Q: The target is the co-chaperonin GroES.

Target sequence: MAAEVKTVIKPLGDRVVVKRIEEEPKTKGGIVLPDTAKEKPQKGKVIAVGTGRVLENGQRVPLEVKEGDIVVFAKYGGTEIEIDGEEYVILSERDLLAVLQ

Starting binder: SRERREELMRIYNRSNRFFLRRMERLGEEIERTMRKLERGEISAEEARRRIRDIGDHGARALEVHIEISEDVARQMAQ

Predicted complex (target, then binder):
């Protein structure tokens, strides 16, 4: 049950929790990630989103992504964690490069 | 089909909106860095490092956005 994992993990601020997606055939609109030798971006599904980005004036704004979004992020961004044998990545929204869905 | 074309445009529009907002935020980060430099809170060397890092991030985001846009365009032609 994916919802139970989301209930346990509650990121703060501009953090998002992402489950990596293995390289897949073109099944979701046919969008293919760039294959660069220098740095290959990763795909993932957003499992949980933080409480919001805090601006310099103290205002809190919602993040640009939501649970269920398919995102592209920098290979070396984030902190890996394991919950109940499943691996996730905690990222800053800043580490996101694109939203595919 | 009409539905497929609309789906492809939704994908592009979502990607483009995210990309544009990302660029805006990177510009704000540069601005903040320059303000800290002006206030003497960071060195010129540190400011240069931060600006380079911001630029590297923007370049990666742009590359991904271009690839998405081209792929959408390719599929629209089918």
């Amino acid at each position: 049950m994916a919802a139970e994992v989301k209930t346990v993990i509650k990121p703060l601020g501009d953090r998002v929790v992402v489950k990596r997606i293995e390289e897949e055939p073109k099944t979701k609109g046919g969008i293919v990630l760039p294959d660069t030798a220098k740095e290959k971006p990763q795909k993932g599904k957003v499992i949980a989103v933080g409480t919001g980005r805090v601006l310099e004036n103290g205002q809190r704004v919602p993040l640009e992504v939501k649970e269920g979004d398919i995102v592209v992020f920098a290979k070396y961004g984030g902190t890996e964690i394991e919950i109940d044998g499943e691996e996730y990545v905690i990222l800053s929204e800043r580490d996101l490069l694109a939203v595919l869905q | 089909s009409r539905e497929r074309r609309e789906e492809l445009m939704r994908i592009y529009n979502r990607s483009n909106r995210f990309f544009l907002r990302r660029m805006e935020r990177l510009g704000e980060e540069i601005e903040r860095t320059m303000r800290k430099l002006e206030r003497g809170e960071i060195s010129a060397e540190e400011a240069r490092r931060r600006i380079r890092d911001i630029g590297d991030h923007g370049a990666r985001a742009l590359e991904v956005h271009i690839e998405i846009s081209e792929d959408v365009a390719r599929q629209m032609a089918q």

Every structure here is computed, and every statement about binding is a prediction, not a measurement.

What happens with the binder swaps E28D+D53Q?

A: Neither Glu28 nor Asp53 has a steady contact with the target. The pair is predicted to be tolerated, with no real change, so the starting binder remains the working design. The new side chains also stay clear of the target, which probably explains the indifference.

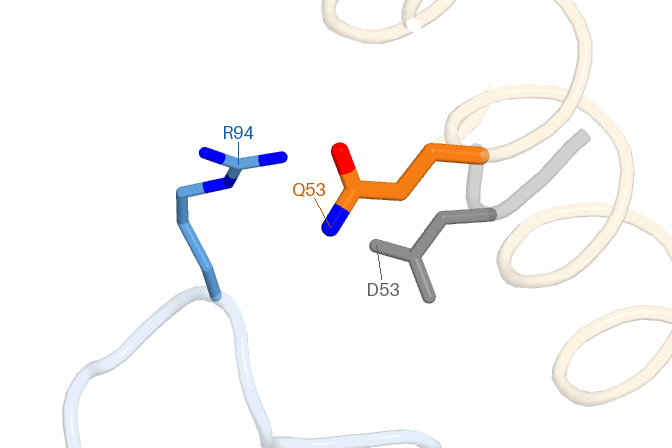
D53Q and target Arg94, with the old side chain gray, the new one orange and the target blue. Dashes in these pictures mark polar contacts in a single prediction; a bond that most other predictions lack is treated as absent in the text.

Q: What about R4K+V64I?

A: Binder Arg4, in the first helix, hydrogen-bonds to the backbone of target Gly29, while Val64, in the second, rests against target Pro34 and Leu97. The predicted effect is neutral, and neither swap is kept. Lys4 only grazes Gly29, but Ile64 retains both partners and adds target Pro41, suggesting room for a slightly larger hydrophobic group.

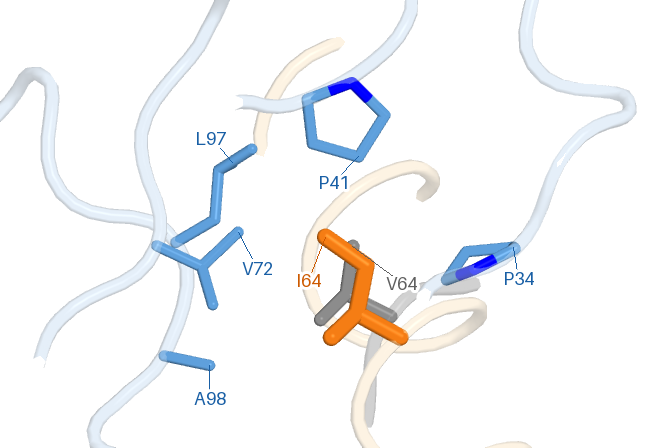
V64I among target Pro34, Pro41, Val72, Leu97 and Ala98.

Q: And V72I?

A: The binder's Val72 just brushes target Ile31. Isoleucine is predicted to be tolerated without benefit, leaving the working design unchanged. It makes no lasting contact, so the extra carbon seems to go unused.

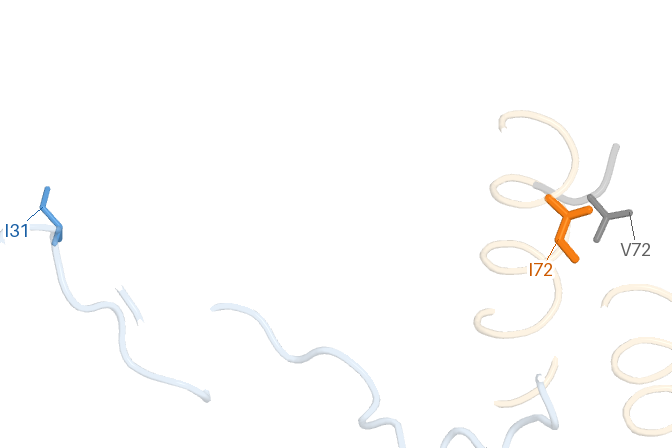
V72I beside target Ile31.

Q: How does R25M+E29K fare?

A: Both original residues form salt bridges from the first helix, Arg25 to target Glu93 and Glu29 to target Arg94. The variant gives a predicted loss. Met25 lies against target Arg53 and Arg94, but Lys29 has no steady partner. Removing both bridges likely costs more than is saved by relieving the repulsion between binder Arg25 and target Arg53.

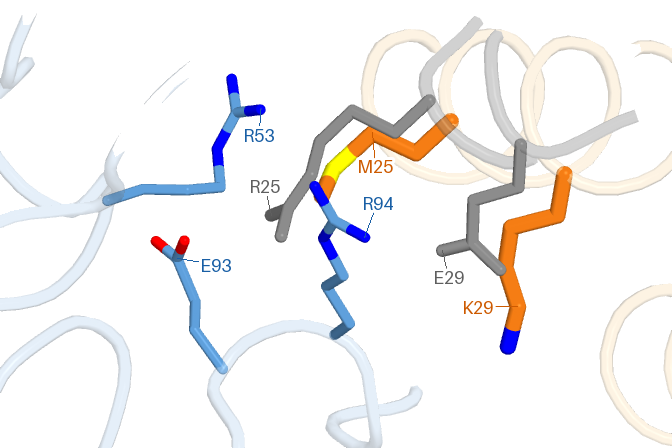
R25M+E29K with target Arg53, Glu93 and Arg94.

Q: What does R22Q do alone?

A: Binder Arg22 hydrogen-bonds to the backbone of target Glu93 and leans on Arg94. This swap is a predicted gain and enters the working design. Gln22 bonds to the backbone of target Arg94 and Leu96, and binder His57 also gains a bond to Leu96. A shorter, neutral amide probably fits this backbone better while removing a positive charge beside Arg94.

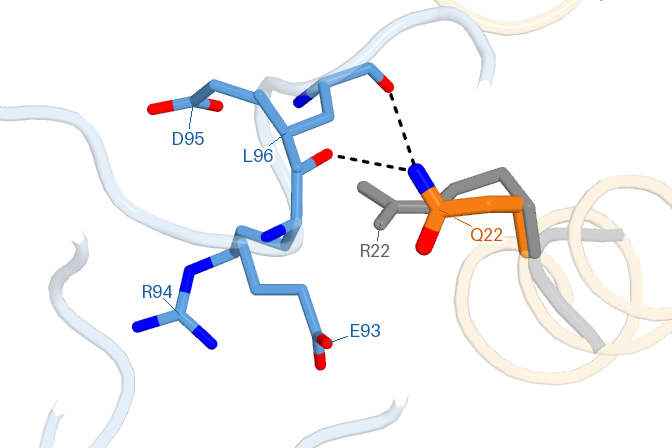
R22Q alongside target Glu93, Arg94, Asp95 and Leu96.

Q: What comes of F18Q+R60P?

A: Binder Phe18 covers a patch including target Leu96, Ala98 and Val99, whereas Arg60 only skims target Glu39, Leu97 and their surroundings. The predicted loss is large, and the binder can no longer be placed reliably. Glutamine may be too polar for the patch, and proline may disrupt the second helix; either could be responsible.

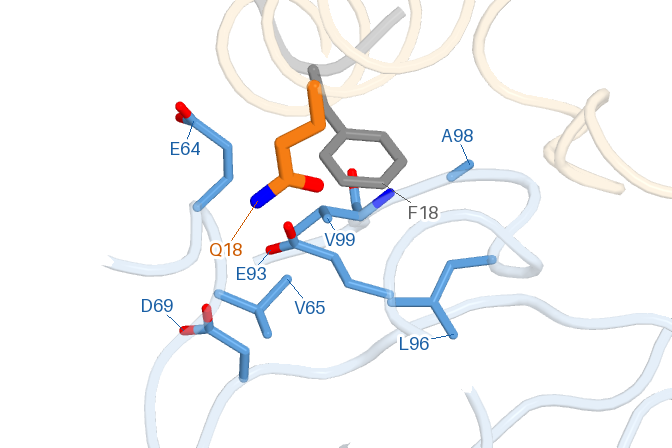
F18Q overlaid on the earlier design's pose, near target Glu64, Leu96, Ala98 and Val99.

Q: How about S15A+E67A?

A: Binder Ser15 lightly touches target Val99, and Glu67 sits against target Pro34. Together the swaps are predicted to be advantageous, and both are carried forward. The alanines have the same partners, so contacts do not explain the result. Alanine favors helices and may suit these nonpolar neighbors, though neither swap can be credited alone.

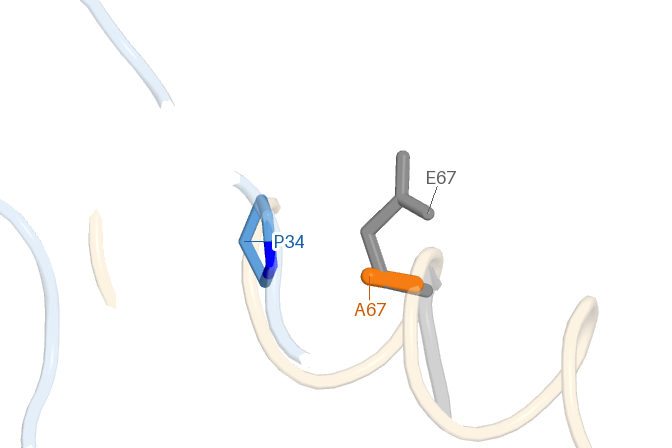
E67A next to target Pro34.

Q: What is the effect of V64K+D71S?

A: In the working design, Val64 meets target Val72 and Leu97. Binder Asp71 contacts target Ile31 and Val32, hydrogen-bonding to the latter's backbone. The pair is predicted to be severely damaging, with no dependable binding arrangement. Lysine plausibly forces a charge into a hydrophobic spot, while serine may not reach the backbone partner.

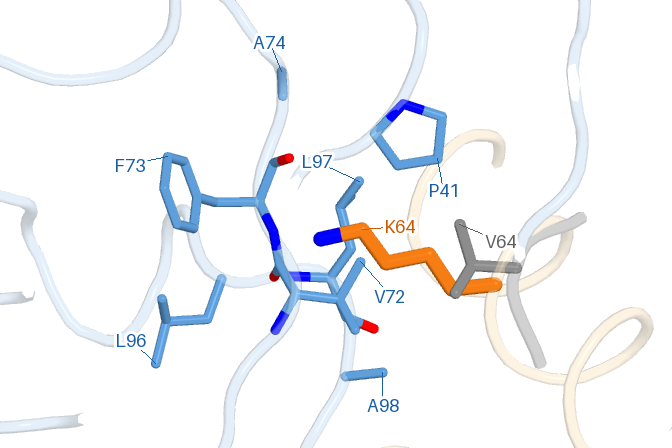
V64K superimposed on the earlier design's pose, among target Pro41, Val72, Leu97 and Ala98.

Q: And F18P+Q75K?

A: Binder Phe18 lies across target Glu64, Leu96, Ala98 and Val99, and Gln75 bonds to the backbone of target Gly29 and Gly30. A large predicted loss follows, and the complex is too uncertain to assign contacts. Proline removes the aromatic ring and probably distorts the first helix, although Lys75 may contribute too.

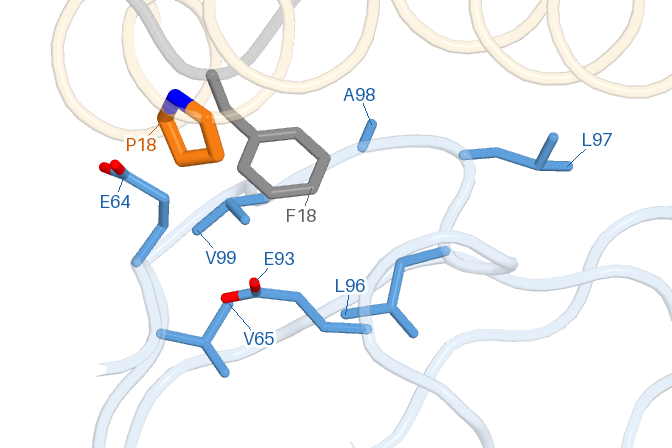
F18P placed on the earlier design's pose, with target Glu64, Leu96, Ala98 and Val99.

Q: Where does H57R+D71E lead?

A: Binder His57 bonds to the backbone of target Arg94 and Leu96 and touches Asp95, while Asp71 holds the backbone of target Val32. The result is a predicted loss. Arg57 brings its charge close to target Arg94, and Glu71 retains only contact with target Ile31. Repulsion and the missing backbone bonds are the likely costs.

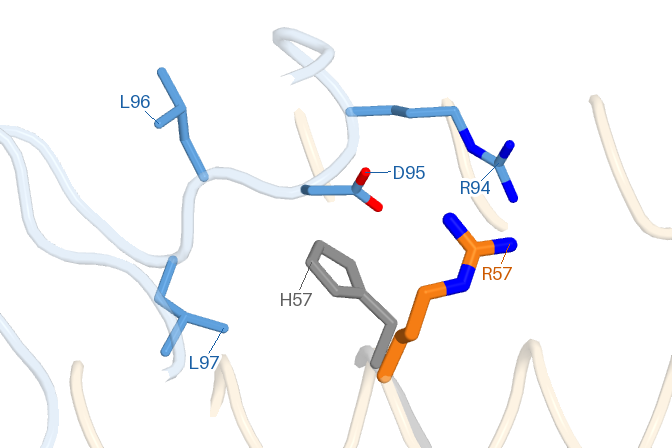
H57R beside target Arg94, Asp95, Leu96 and Leu97.

Q: What about E63S+D71M?

A: Binder Glu63 grazes target Pro34 and Thr36, and Asp71 engages target Ile31 and Val32. This combination is predicted to be damaging. Ser63 still brushes Pro34, and Met71 rests on Ile31 without bonding to Val32. That bond also disappears with glutamate, hinting that aspartate's length and polarity both matter.

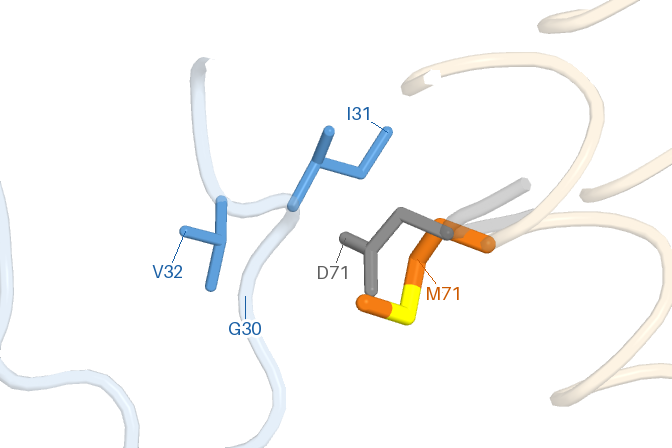
D71M with target Gly30, Ile31 and Val32.

Q: How does Q22N+E63Y compare?

A: Binder Gln22 bonds to the backbone of target Arg94 and Leu96, while Glu63 hardly reaches target Pro34 and Thr36. Against the working design, this is a predicted loss. Tyr63 makes fuller contact with both its neighbors, but Asn22 loses the backbone bonds, and binder Arg25 loses its bridge to target Glu93. Asparagine is probably one carbon too short.

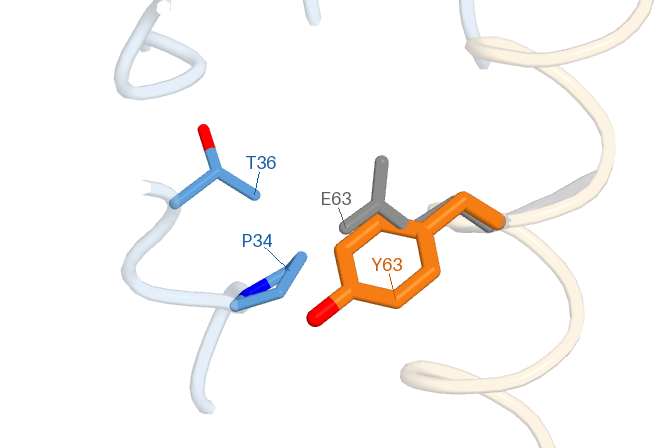
E63Y near target Pro34 and Thr36.

Q: What happens with G55L+R60T?

A: Binder Gly55 has no steady target partner, and Arg60 makes only glancing contact with target Glu39 and Leu97. The variant brings a predicted gain, so both swaps join the working design. Thr60 settles against Leu97, where a compact side chain may fit better. Leu55 stays off the target but could stabilize the second helix by replacing flexible glycine. Their contributions cannot be separated.

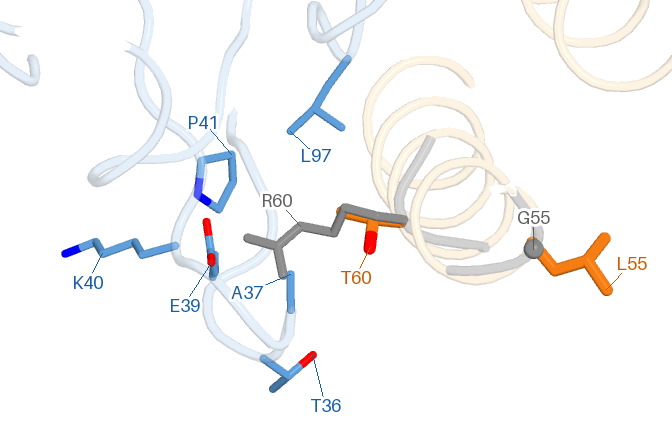
G55L+R60T with target residues including Glu39, Pro41 and Leu97.

Q: And Q22K+H57Q?

A: Binder Gln22 bonds to the backbone of target Arg94 and Leu96; His57 also bonds to Arg94 and touches target Asp95. These swaps are predicted to be damaging. Lys22 preserves both bonds, whereas Gln57 merely leans on Arg94. The cause could be histidine's lost contacts, a positive charge returning near Arg94, or both.

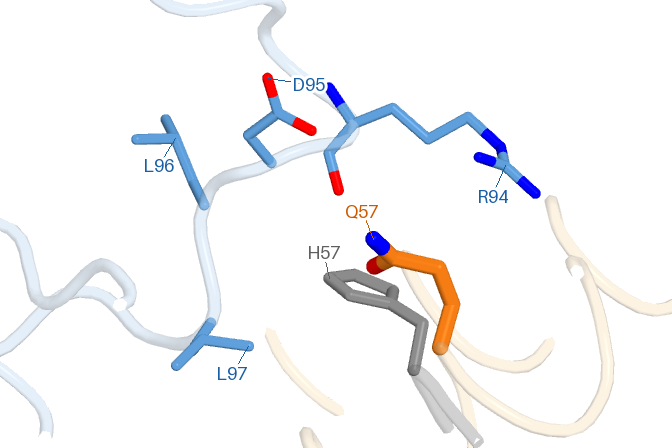
H57Q alongside target Arg94, Asp95, Leu96 and Leu97.

Q: What does T60M+Q75S do?

A: Binder Thr60 touches target Leu97, and Gln75 bonds to the backbone of target Gly29 and Gly30. The outcome is a predicted loss. Met60 adds contacts with target Thr36 and Glu39, yet Ser75 lets go of the glycines, and binder Arg4 loses its bond to Gly29. Releasing this loop may outweigh the added contact.

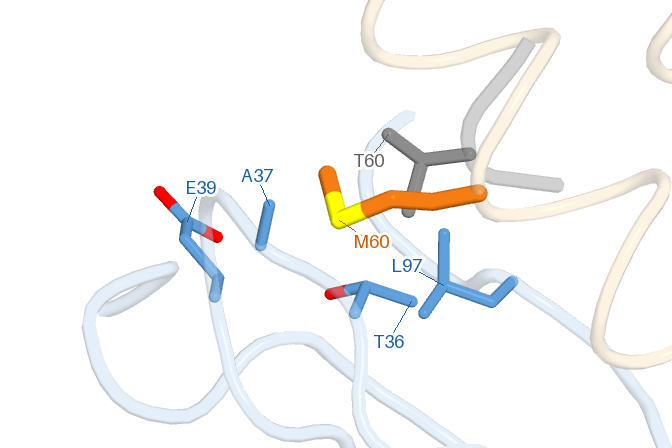
T60M among target Thr36, Ala37, Glu39 and Leu97.

Q: How about R4N+F18M?

A: Binder Arg4 bonds to the backbone of target Gly29, and Phe18 spans target Glu64, Leu96, Ala98 and Val99. Here the predicted loss is large. Asn4 has no stable contact, and Met18 reaches target Leu96 through Val99 but misses Glu64. Binder Arg32 and Arg35 also lose their salt bridges to target Glu56. A flexible chain may substitute poorly for the flat ring, though R4N could share the blame.

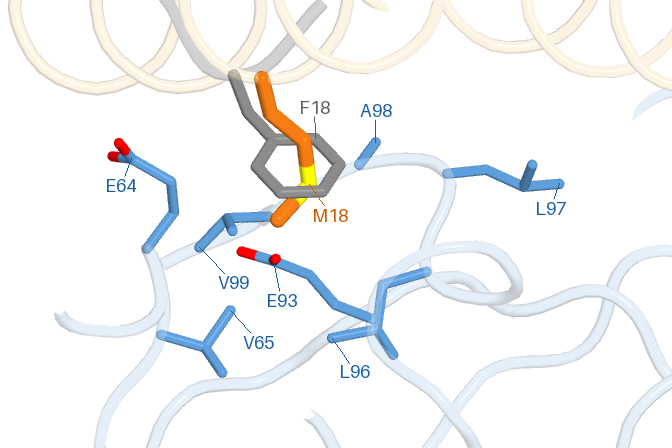
F18M with target Glu64, Leu96, Leu97, Ala98 and Val99.

Q: What comes of R14I+T60K?

A: Binder Arg14 forms a salt bridge with target Asp69 and bonds to the backbone of target Glu64 and Gln101, while Thr60 rests on target Leu97. The variant is predicted to be strongly damaging. Ile14 touches target Glu64 and Val99 without those polar links, and Lys60 trades Leu97 for contacts including a salt bridge to target Glu39. Although binder Arg10 takes over Asp69, it apparently cannot replace Arg14's network.

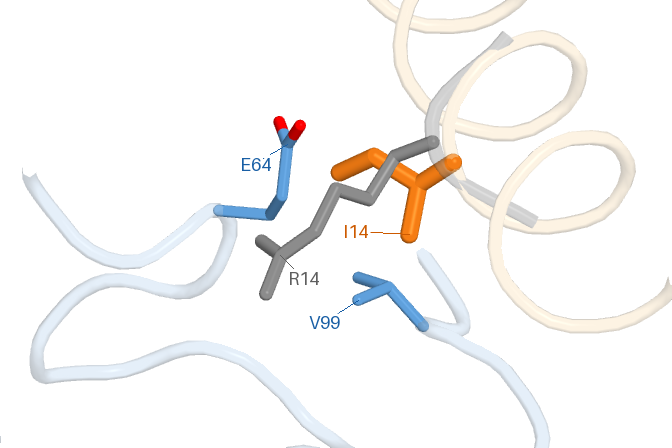
R14I near target Glu64 and Val99, with the old binder laid onto the new pose.

Q: And F18V+E29Y?

A: Binder Phe18 covers the patch around target Leu96 and Val99, and Glu29 pairs with target Arg94. A large predicted loss results, with no trustworthy placement of the binder. Valine is probably too small for the patch, and tyrosine cannot supply the salt bridge.

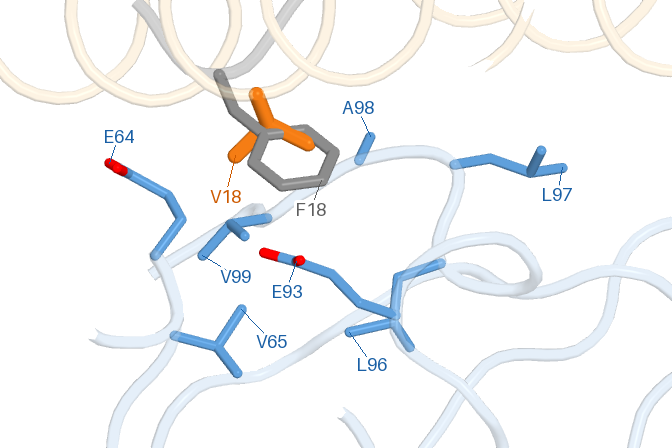
F18V among target Glu64, Leu96, Ala98 and Val99.

Q: Which design ranks best overall?

A: The one carrying S15A+Q22 in place of Arg22 and the later accepted swaps, in full S15A+R22Q+G55L+R60T+E67A. It represents a large predicted gain over the start, and its interface is modelled with confidence.

Final binder: SRERREELMRIYNRANRFFLRQMERLGEEIERTMRKLERGEISAEEARRRIRDILDHGATALEVHIAISEDVARQMAQ

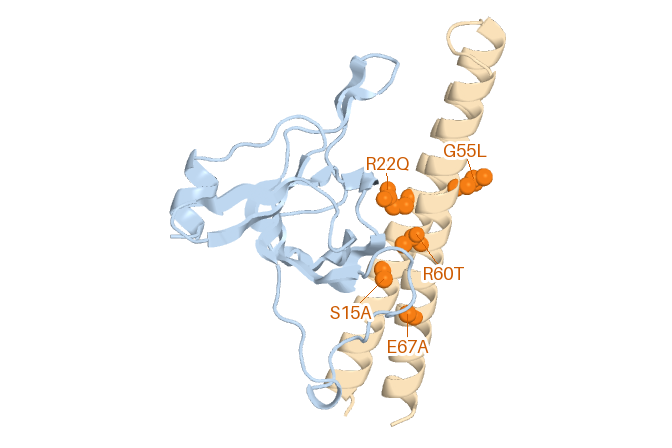
The final complex, with the target pale blue, the binder pale orange and side chains that differ from the start as orange spheres.

Q: What does this target want from a binder?

A: On the binder's first helix, the predictions favor aromatic Phe18 over target Leu96, Ala98 and Val99. Flanking it, they favor Arg14 for target Asp69 and nearby backbone, and neutral Gln22, long enough to reach the backbone of target Arg94 and Leu96. Complementary charges follow: binder Arg25 with target Glu93, Glu29 with target Arg94, and Arg32 and Arg35 with target Glu56.

On the second helix, they favor His57 beside target Arg94, compact Thr60 and valine or isoleucine at binder position 64 against target Leu97, and small Ala67 at target Pro34. Binder Ile68 offers a hydrophobic surface to target Ile31 and Leu100, while Asp71 and Gln75 hydrogen-bond to the target loop from Gly29 to Val32.

The predictions disfavor prolines within the helices, replacing Phe18, positive charges at binder positions 22, 57, 60 and 64, and giving up backbone hydrogen bonds for extra bulk. Most of these preferences are inferred from paired swaps; only R22Q has a predicted gain demonstrably its own.